HxsD is a protein of the His-Xaa-Ser system in Bradyrhizobium. The site in question is a helical stretch that mixes charged and hydrophobic side chains, and the binder is a 79-residue miniprotein. Every structure and outcome described here comes from computation, and none has been measured.

The target, possibly a single domain of the full protein: MSIGVSGRPAPESDCANQLIEIDTTLHPVSAVQRTCYAVAGMAVFEISREADCLSLRVTPREGQRLDDVLDRLKTSLIDFTLREEIEARTQGLRELIWQTAFAEVRGRGL

The starting binder: EIFEKLLKKYKPTYEKVTKNGYKIILVAPGGEFYVYVEDKNGNPVLFLDFYEEIKDLSPKERKIFIKAVIKVIIKILEQ

Modelled complex:
């Protein structure tokens, strides 16, 4: 039965906020953080770590629908997860690009 | 799609499409330096953050190195 909850039970998708759990084996913590930052204009996020997942409390800002925020969050999370996989595969390339650019600028006689 | 909405908040400083269809997007709000590249089908292929390399550079030096980085990226993508 309900434990420690007094007053009204939480309603469905048009609640004031919603708690979601994110599996960090599927979505790295950094991807979640980037997602929250990207969506910050639509909602306030509170992140807490619980064992092997993240709990993310989503509070829509004024004029924002919770469903719209959650849809944007889910899409963004997939996108940032993909970006981080690409970044991991290109880590050495980032360093090479910088060193090459640095050498070119210095070669011009700064 | 999501990156495009982020770009509405931060206007891209520079966009270029290479000869072979890669789209390079530079976003540099307030001293940051992000480079994002899509292939011709819109799939992300590169996302690079150069903040640590430019944070101690003067604004003049930042412009010089940003231009050099973009030139190197174009050379790599067009090989």
């Amino acid at each position: 039965m309900s434990i420690g909850v007094s007053g009204r039970p939480a309603p469905e998708s048009d609640c004031a906020n919603q708690l979601i759990e994110i599996d960090t084996t599927l979505h790295p913590v950094s991807a979640v953080q980037r997602t929250c930052y990207a969506v910050a204009g639509m909602a306030v996020f509170e992140i807490s770590r619980e064992a092997d997942c993240l709990s993310l409390r989503v509070t829509p800002r004024e004029g924002q629908r919770l469903d719209d925020v959650l849809d944007r969050l889910k899409t963004s999370l997939i996108d940032f997860t993909l970006r981080e996989e690409i970044e991991a595969r290109t880590q050495g390339l980032r360093e090479l690009i910088w060193q090459t650019a640095f050498a070119e600028v210095r070669g011009r006689g700064l | 799609e999501i990156f495009e909405k982020l770009l509405k908040k931060y206007k891209p400083t520079y966009e270029k499409v290479t000869k072979n269809g890669y789209k390079i997007i530079l976003v540099a709000p307030g001293g940051e330096f992000y480079v994002y590249v899509e292939d011709k089908n819109g799939n992300p292929v590169l996302f690079l953050d150069f903040y640590e390399e430019i944070k101690d550079l003067s604004p003049k030096e930042r412009k010089i190195f940003i231009k050099a980085v973009i030139k190197v990226i174009i050379k790599i993508l067009e090989q």

Each variant makes one or more swaps in the current lead, meaning the best binder so far.

What happens on swapping valine 45 to serine and valine 72 to phenylalanine? The binder's Val45, on strand 4, grazes target Ile86 and Thr90, while its Val72, on helix 2, sits against target Ile97, Thr100 and Ala101.

Prediction: The variant comes out behind, and the starting design stays. No reliable bound arrangement emerges. Phenylalanine may be too bulky for valine's place, but the serine could also be responsible.

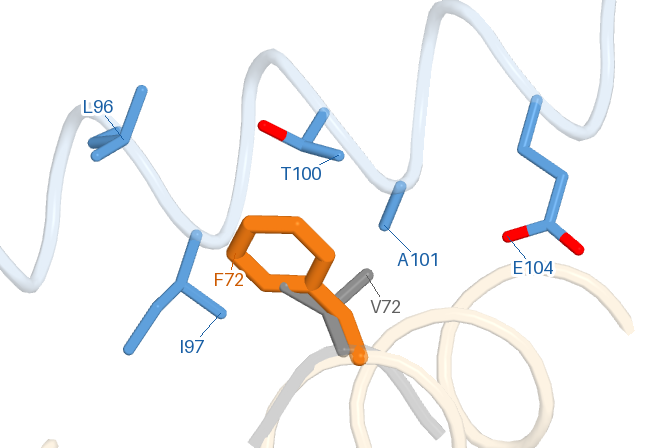
Valine 72 to phenylalanine, overlaid on the earlier pose, with the old side chain gray, the new one orange and target residues, including Ile97, Thr100 and Ala101, blue. The close-ups each come from a single predicted structure, whose polar contacts are dashed; only those that persist from model to model count as bonds in the text.

How about leucine 46 to lysine? This strand 4 leucine rests on the target's Thr90.

Prediction: The calculation disfavors it and cannot place the binder with confidence. A likely reason is that lysine brings a charge, costly to bury, where leucine supplies nonpolar contact.

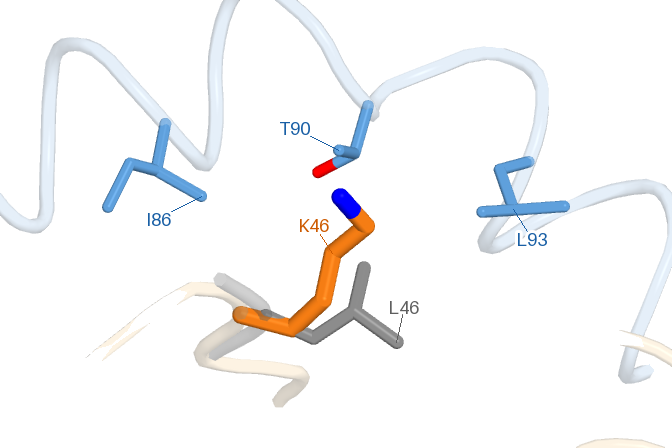
Leucine 46 to lysine, overlaid on the earlier pose near target Ile86, Thr90 and Leu93.

What comes of combining leucine 6 to isoleucine, lysine 9 to leucine, glutamate 38 to leucine and lysine 75 to arginine? The first two lie on helix 1, the others on strand 3 and helix 2 respectively. None touches the target consistently.

Prediction: This variant comes out far ahead and becomes the current lead. Ile6 meets target Thr75, Ile78 and Asp79, Leu9 lies against target Arg72, and Arg75 forms a salt bridge with target Glu104. Leu38 has no regular partner. Elsewhere, the binder's Lys5 pairs with target Asp71, and its Tyr10 and Tyr36 hydrogen-bond to target Asp79. A more hydrophobic helix 1 seems to settle onto the site, though no single swap can claim the gain.

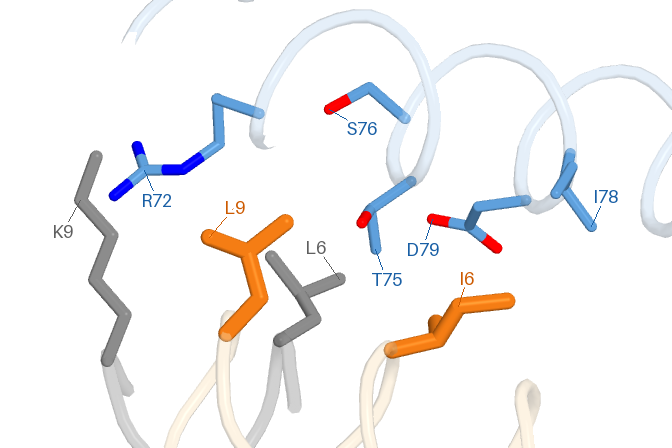
Leucine 6 to isoleucine and lysine 9 to leucine near target Arg72, Thr75, Ile78 and Asp79, with the old binder overlaid on the new pose.

Where do proline 44 to arginine and arginine 75 to glutamine take the design? The loop proline contacts target Leu82 and Ile86, and the arginine pairs with target Glu104.

Prediction: The modelled interaction gets weaker, so neither swap is kept. Arg44 bridges to target Asp79 and still touches Leu82, but Gln75 has no lasting contact, and the binder's Tyr10 loses its bond to Asp79. The new charge pair may not repay the polar contacts given up.

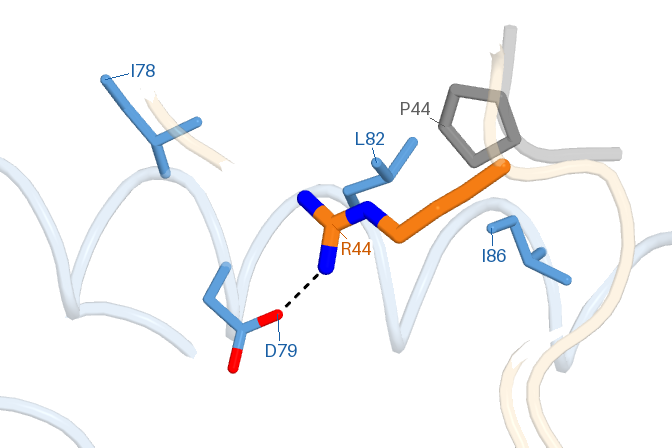
Proline 44 to arginine, beside target Asp79, Leu82 and Ile86.

What if leucine 48 to isoleucine, phenylalanine 50 to histidine, glutamate 53 to isoleucine and phenylalanine 65 to histidine come together? Running from strand 4 through a loop to helix 2, these residues collectively cover target Arg94, Ile97, Trp98, Phe102 and Val105. The glutamate forms a salt bridge with Arg94.

Prediction: The combination is inferior by the score and is dropped. Ile48, His50 and Ile53 all touch target Trp98, but the salt bridge is gone, and His65 only brushes target Phe102 and Val105. Polar histidines may suit this largely hydrophobic patch poorly, although no swap is isolated.

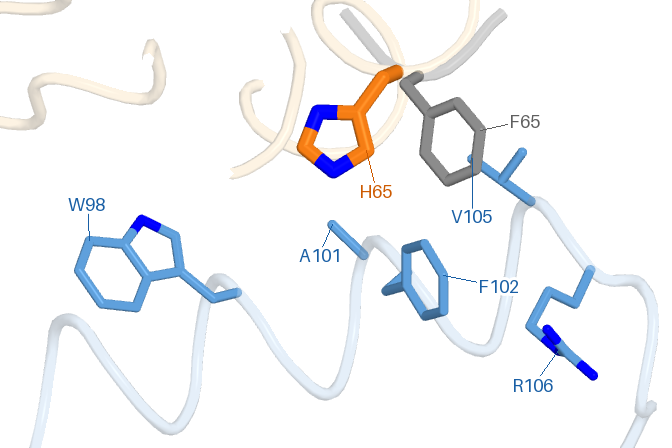
Phenylalanine 65 to histidine, facing target Trp98, Phe102 and Val105.

Does lysine 71 to arginine make a difference? In the current lead, this helix 2 lysine has no stable partner on the target.

Prediction: The result is about level, and lysine stays. Arg71 forms a salt bridge with target Glu104, which perhaps adds little because the binder's Arg75 already pairs with that glutamate.

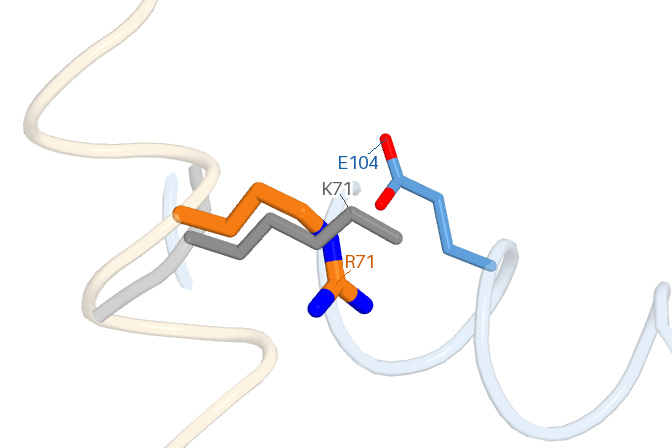
Lysine 71 to arginine, with target Glu104.

How does phenylalanine 65 to valine fare? The ring extends from helix 2 to the target's Trp98, Phe102 and Val105.

Prediction: The calculation favors valine, which joins the current lead. Val65 touches only target Phe102, but other contacts shift. The binder's Leu46 gains target Arg94, its Leu48 trades target Ile97 for Trp98, and its Glu53 reaches Phe102, while its Asp49 and Phe50 let go of Arg94. A smaller side chain that remains nonpolar may allow the surrounding surface to fit better.

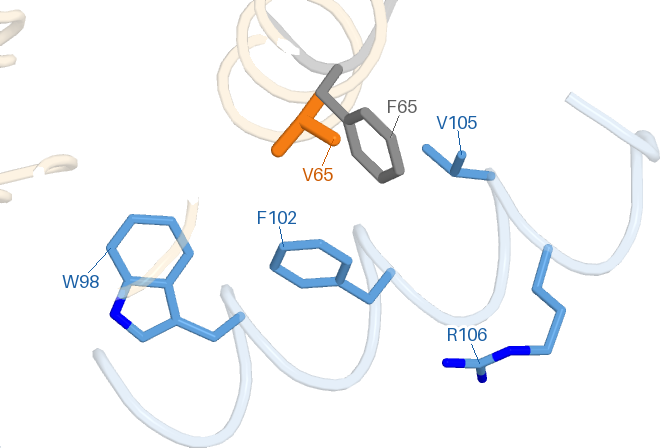
Phenylalanine 65 to valine, facing target Trp98, Phe102 and Val105.

What about leucine 48 to methionine? This strand 4 leucine now lies against target Arg94 and Trp98.

Prediction: Methionine comes out behind and is set aside. It keeps target Arg94 but exchanges Trp98 for Ile97, and the binder's Glu53 and Val65 both lose target Phe102. In this setting, the longer, more flexible chain may disturb the fit around the target's aromatic rings.

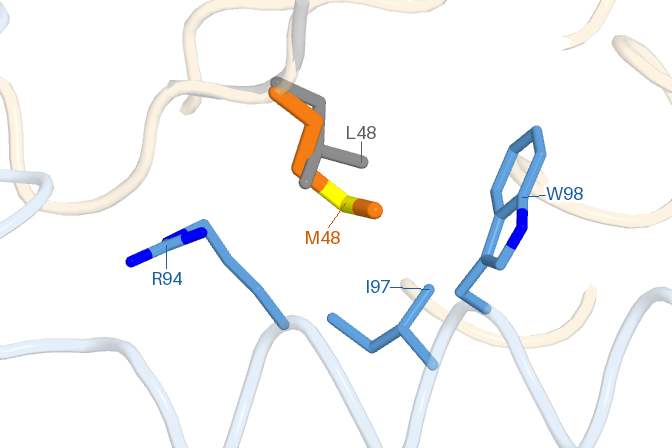
Leucine 48 to methionine, among target Arg94, Ile97 and Trp98.

What follows from isoleucine 6 to methionine, leucine 9 to glutamine, tyrosine 36 to phenylalanine and leucine 46 to asparagine? The helix 1 pair covers target Arg72, Thr75, Ile78 and Asp79. Tyr36, on strand 3, hydrogen-bonds to target Asp79 and Arg83, and Leu46 contacts target Thr90 and Arg94.

Prediction: The variant falls far behind and is discarded, with no dependable pose to inspect. Phenylalanine lacks tyrosine's hydrogen-bonding hydroxyl, and both leucines give way to polar amides, so several parts of the interface may suffer at once.

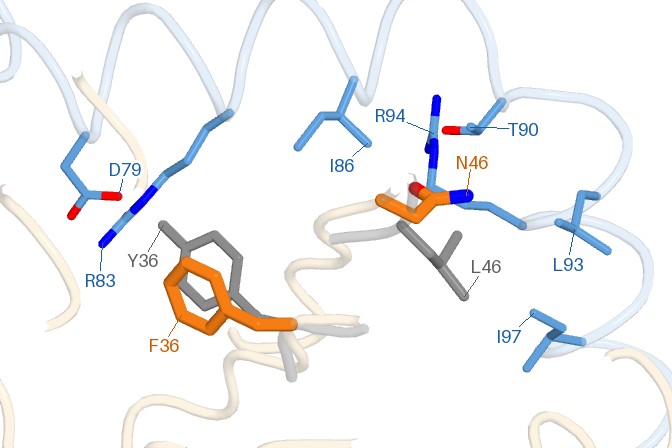
Leucine 46 to asparagine and tyrosine 36 to phenylalanine, overlaid on the earlier pose near target Asp79, Arg83, Thr90 and Arg94.

What is the effect of phenylalanine 3 to methionine with glutamate 53 to glutamine? Phe3, on helix 1, skims target Leu82, and the loop's Glu53 leans on target Trp98 and Phe102.

Prediction: The modelled interaction gets stronger, and both swaps are carried forward. Each new residue keeps the old one's partners, while the binder's Ile76 gains target Ile97 and its Ile6 loses target Ile78. These contacts do not clearly explain the gain. Neutral glutamine may be easier to bury against aromatic rings, but it is not tested alone.

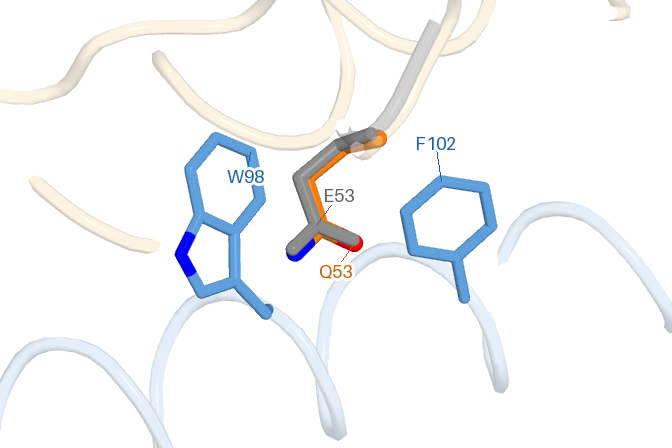
Glutamate 53 to glutamine, beside target Trp98 and Phe102.

How does leucine 48 to methionine behave in this new background? The leucine still contacts target Arg94 and Trp98.

Prediction: This time it is roughly a tie, and leucine remains. Met48 reaches target Ile97 while holding both Arg94 and Trp98. Keeping Trp98 may be why the earlier penalty disappears, a reminder that a swap's effect depends on the rest of the sequence.

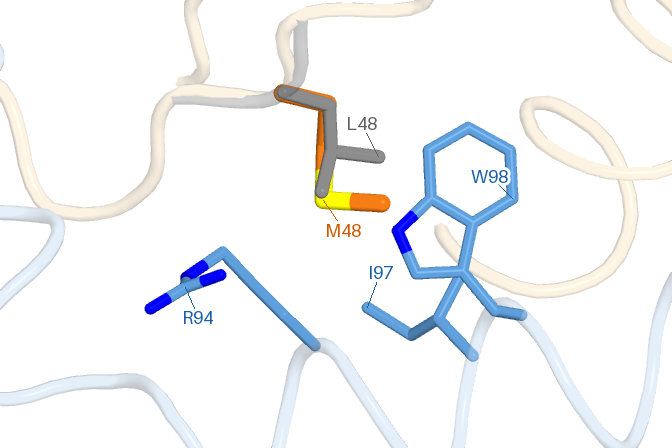
Leucine 48 to methionine, with target Arg94, Ile97 and Trp98.

Do asparagine 43 to aspartate and lysine 71 to arginine change things? Neither the loop asparagine nor the helix 2 lysine stays in contact with the target.

Prediction: The score hardly moves, and the current lead stands. Asp43 finds no partner and Arg71 only grazes target Glu104, so the pair seems to add little to the interface.

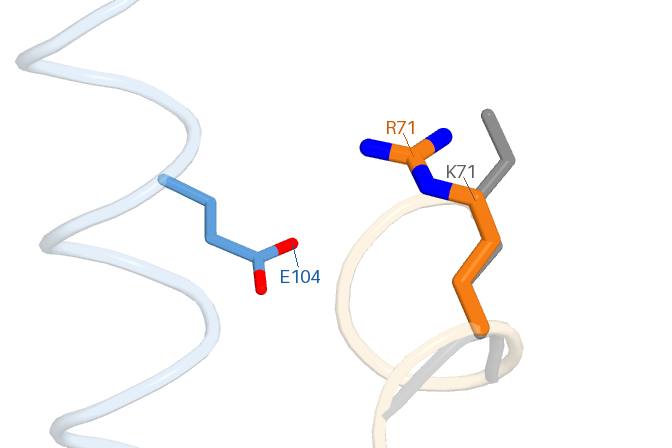
Lysine 71 to arginine, near target Glu104.

And leucine 48 to methionine together with lysine 71 to arginine? The leucine sits on target Arg94 and Trp98, while the lysine has no regular contact.

Prediction: The calculation has no clear preference, so neither is adopted. Met48 adds target Ile97. Arg71 pairs with target Glu104 but also approaches target Arg108, whose like charge may offset the attraction.

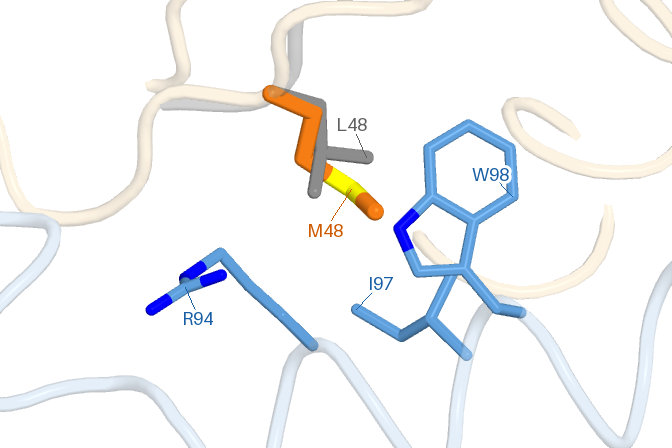
Leucine 48 to methionine, next to target Arg94, Ile97 and Trp98.

What do tyrosine 10 to phenylalanine, proline 44 to arginine, leucine 46 to phenylalanine and aspartate 49 to glutamate do together? Tyr10, on helix 1, hydrogen-bonds to target Asp79 and Arg83, and Pro44 touches target Ile86. On strand 4, Leu46 meets target Thr90 and Arg94, and Asp49 brushes target Trp98.

Prediction: The set is far inferior by the score and is not kept. Phe46 spreads onto target Leu93 and Ile97, Arg44 pairs with target Asp79, and Glu49 pairs with target Arg83, though close to the target's negatively charged Glu87. Phe10 loses its hold on the target. The new salt bridges may be poor substitutes for the tyrosine's hydrogen bonds and the proline's nonpolar contact.

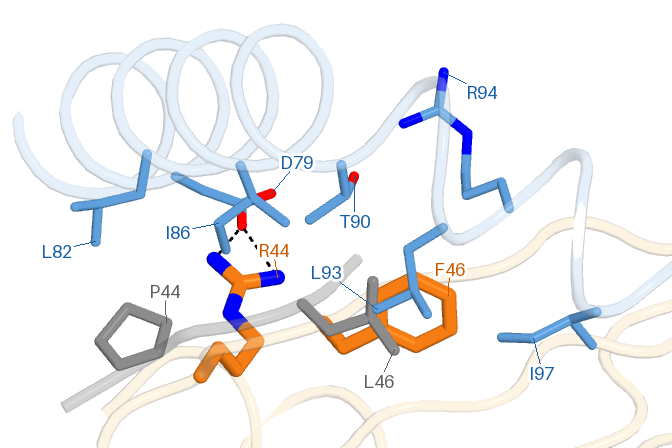
Leucine 46 to phenylalanine and proline 44 to arginine, along target Asp79, Ile86, Thr90, Leu93, Arg94 and Ile97.

How about leucine 57 to tyrosine? This loop leucine makes only glancing contact with target Phe102.

Prediction: The two designs finish about even, and leucine is retained. Tyr57 lies against target Phe102, but the binder's Ala68 and Ile76 lose target Ala101 and Ile97 respectively, which may cancel any benefit.

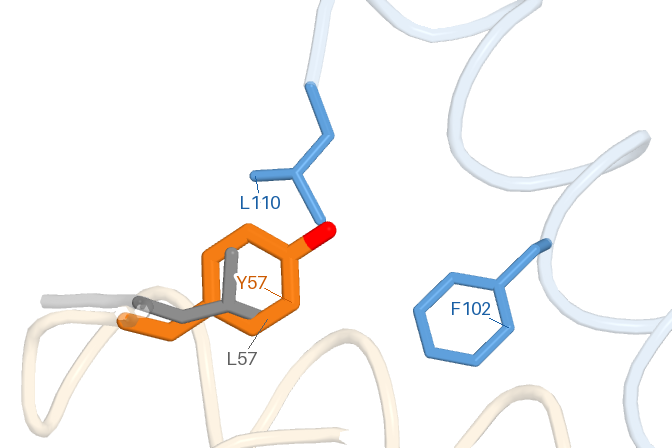
Leucine 57 to tyrosine, with target Phe102 and Leu110.

What happens with proline 12 to threonine and alanine 28 to arginine? Both sit in binder loops without sustained target contact.

Prediction: The modelled interaction is essentially unchanged, and the current lead stays. Neither new residue engages the target, which probably accounts for the lack of effect.

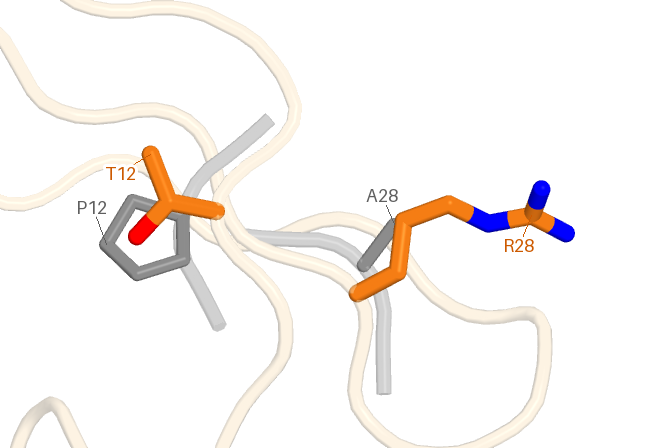
Proline 12 to threonine and alanine 28 to arginine, with no target residue close enough to draw.

What comes of valine 45 to tyrosine, phenylalanine 47 to arginine, leucine 48 to isoleucine and alanine 68 to leucine? On strand 4, Val45 skims target Ile86 and Thr90, Phe47 covers target Arg83, Ile86 and Glu87, and Leu48 meets target Arg94 and Trp98. Ala68, on helix 2, touches target Ala101.

Prediction: This variant is disfavored by the calculation and left behind. Tyr45 reaches target Leu93, Ile48 keeps the same partners, and Leu68 adds target Glu104. Arg47 pairs with target Glu87 but sits beside the target's positive Arg83, which loses its hydrogen bond to the binder's Tyr36. The binder's Ile64 and Val65 also lose their contacts. Charge repulsion and extra bulk on helix 2 are both plausible causes.

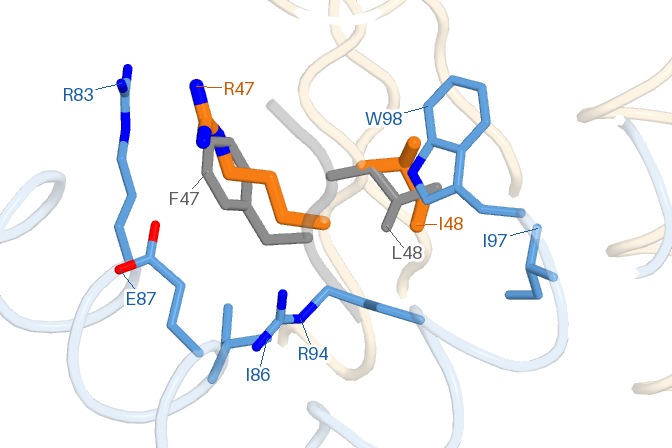
Phenylalanine 47 to arginine and leucine 48 to isoleucine, near target Arg83, Glu87, Arg94 and Trp98.

The best design overall is therefore the variant that introduces Met3 and Gln53, which also inherits Ile6, Leu9, Leu38, Val65 and Arg75. It comes out far ahead of the start in the prediction, with a confidently modelled interface.

Its sequence: EIMEKILKLYKPTYEKVTKNGYKIILVAPGGEFYVYVLDKNGNPVLFLDFYEQIKDLSPKERKIVIKAVIKVIIRILEQ

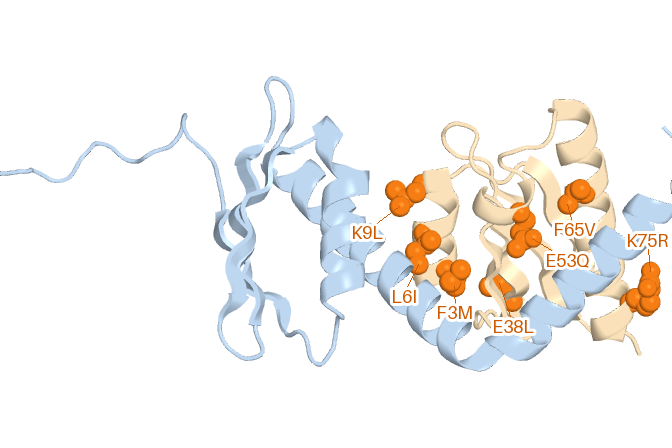
The whole final complex, with the target pale blue, the binder pale orange and side chains that differ from the start as orange spheres.

So what does HxsD want from a binder? At the more polar end of the site, the predictions favor a binder with aliphatic Ile6 and Leu9 along target Arg72, Thr75 and Asp79, Lys5 paired with target Asp71, and the hydroxyls of Tyr10 and Tyr36 bonded to target Asp79 and Arg83. In the middle, they favor nonpolar binder residues, Pro44, Leu46, Phe47 and Leu48, over the target stretch from Arg83 to Trp98.

Around target Trp98 and Phe102, the preferred binder offers aromatic Phe50, neutral Gln53 and compact Val65, the one improvement shown in isolation. Its Ala68, Val69, Val72, Ile73 and Ile76 present an aliphatic face to the target around Ile97 and Ala101, and its Arg75 supplies a positive charge for target Glu104. Another arginine at binder position 71 brings no computed gain.

The predictions argue against lysine at binder position 46. Less firmly, because those swaps come in groups, they also argue against removing the tyrosine hydroxyls, putting arginine at 44 or 47, and adding bulk at 68 or 72. Overall, they favor preserving the hydrogen bonds and the close nonpolar fit over trading them for extra salt bridges.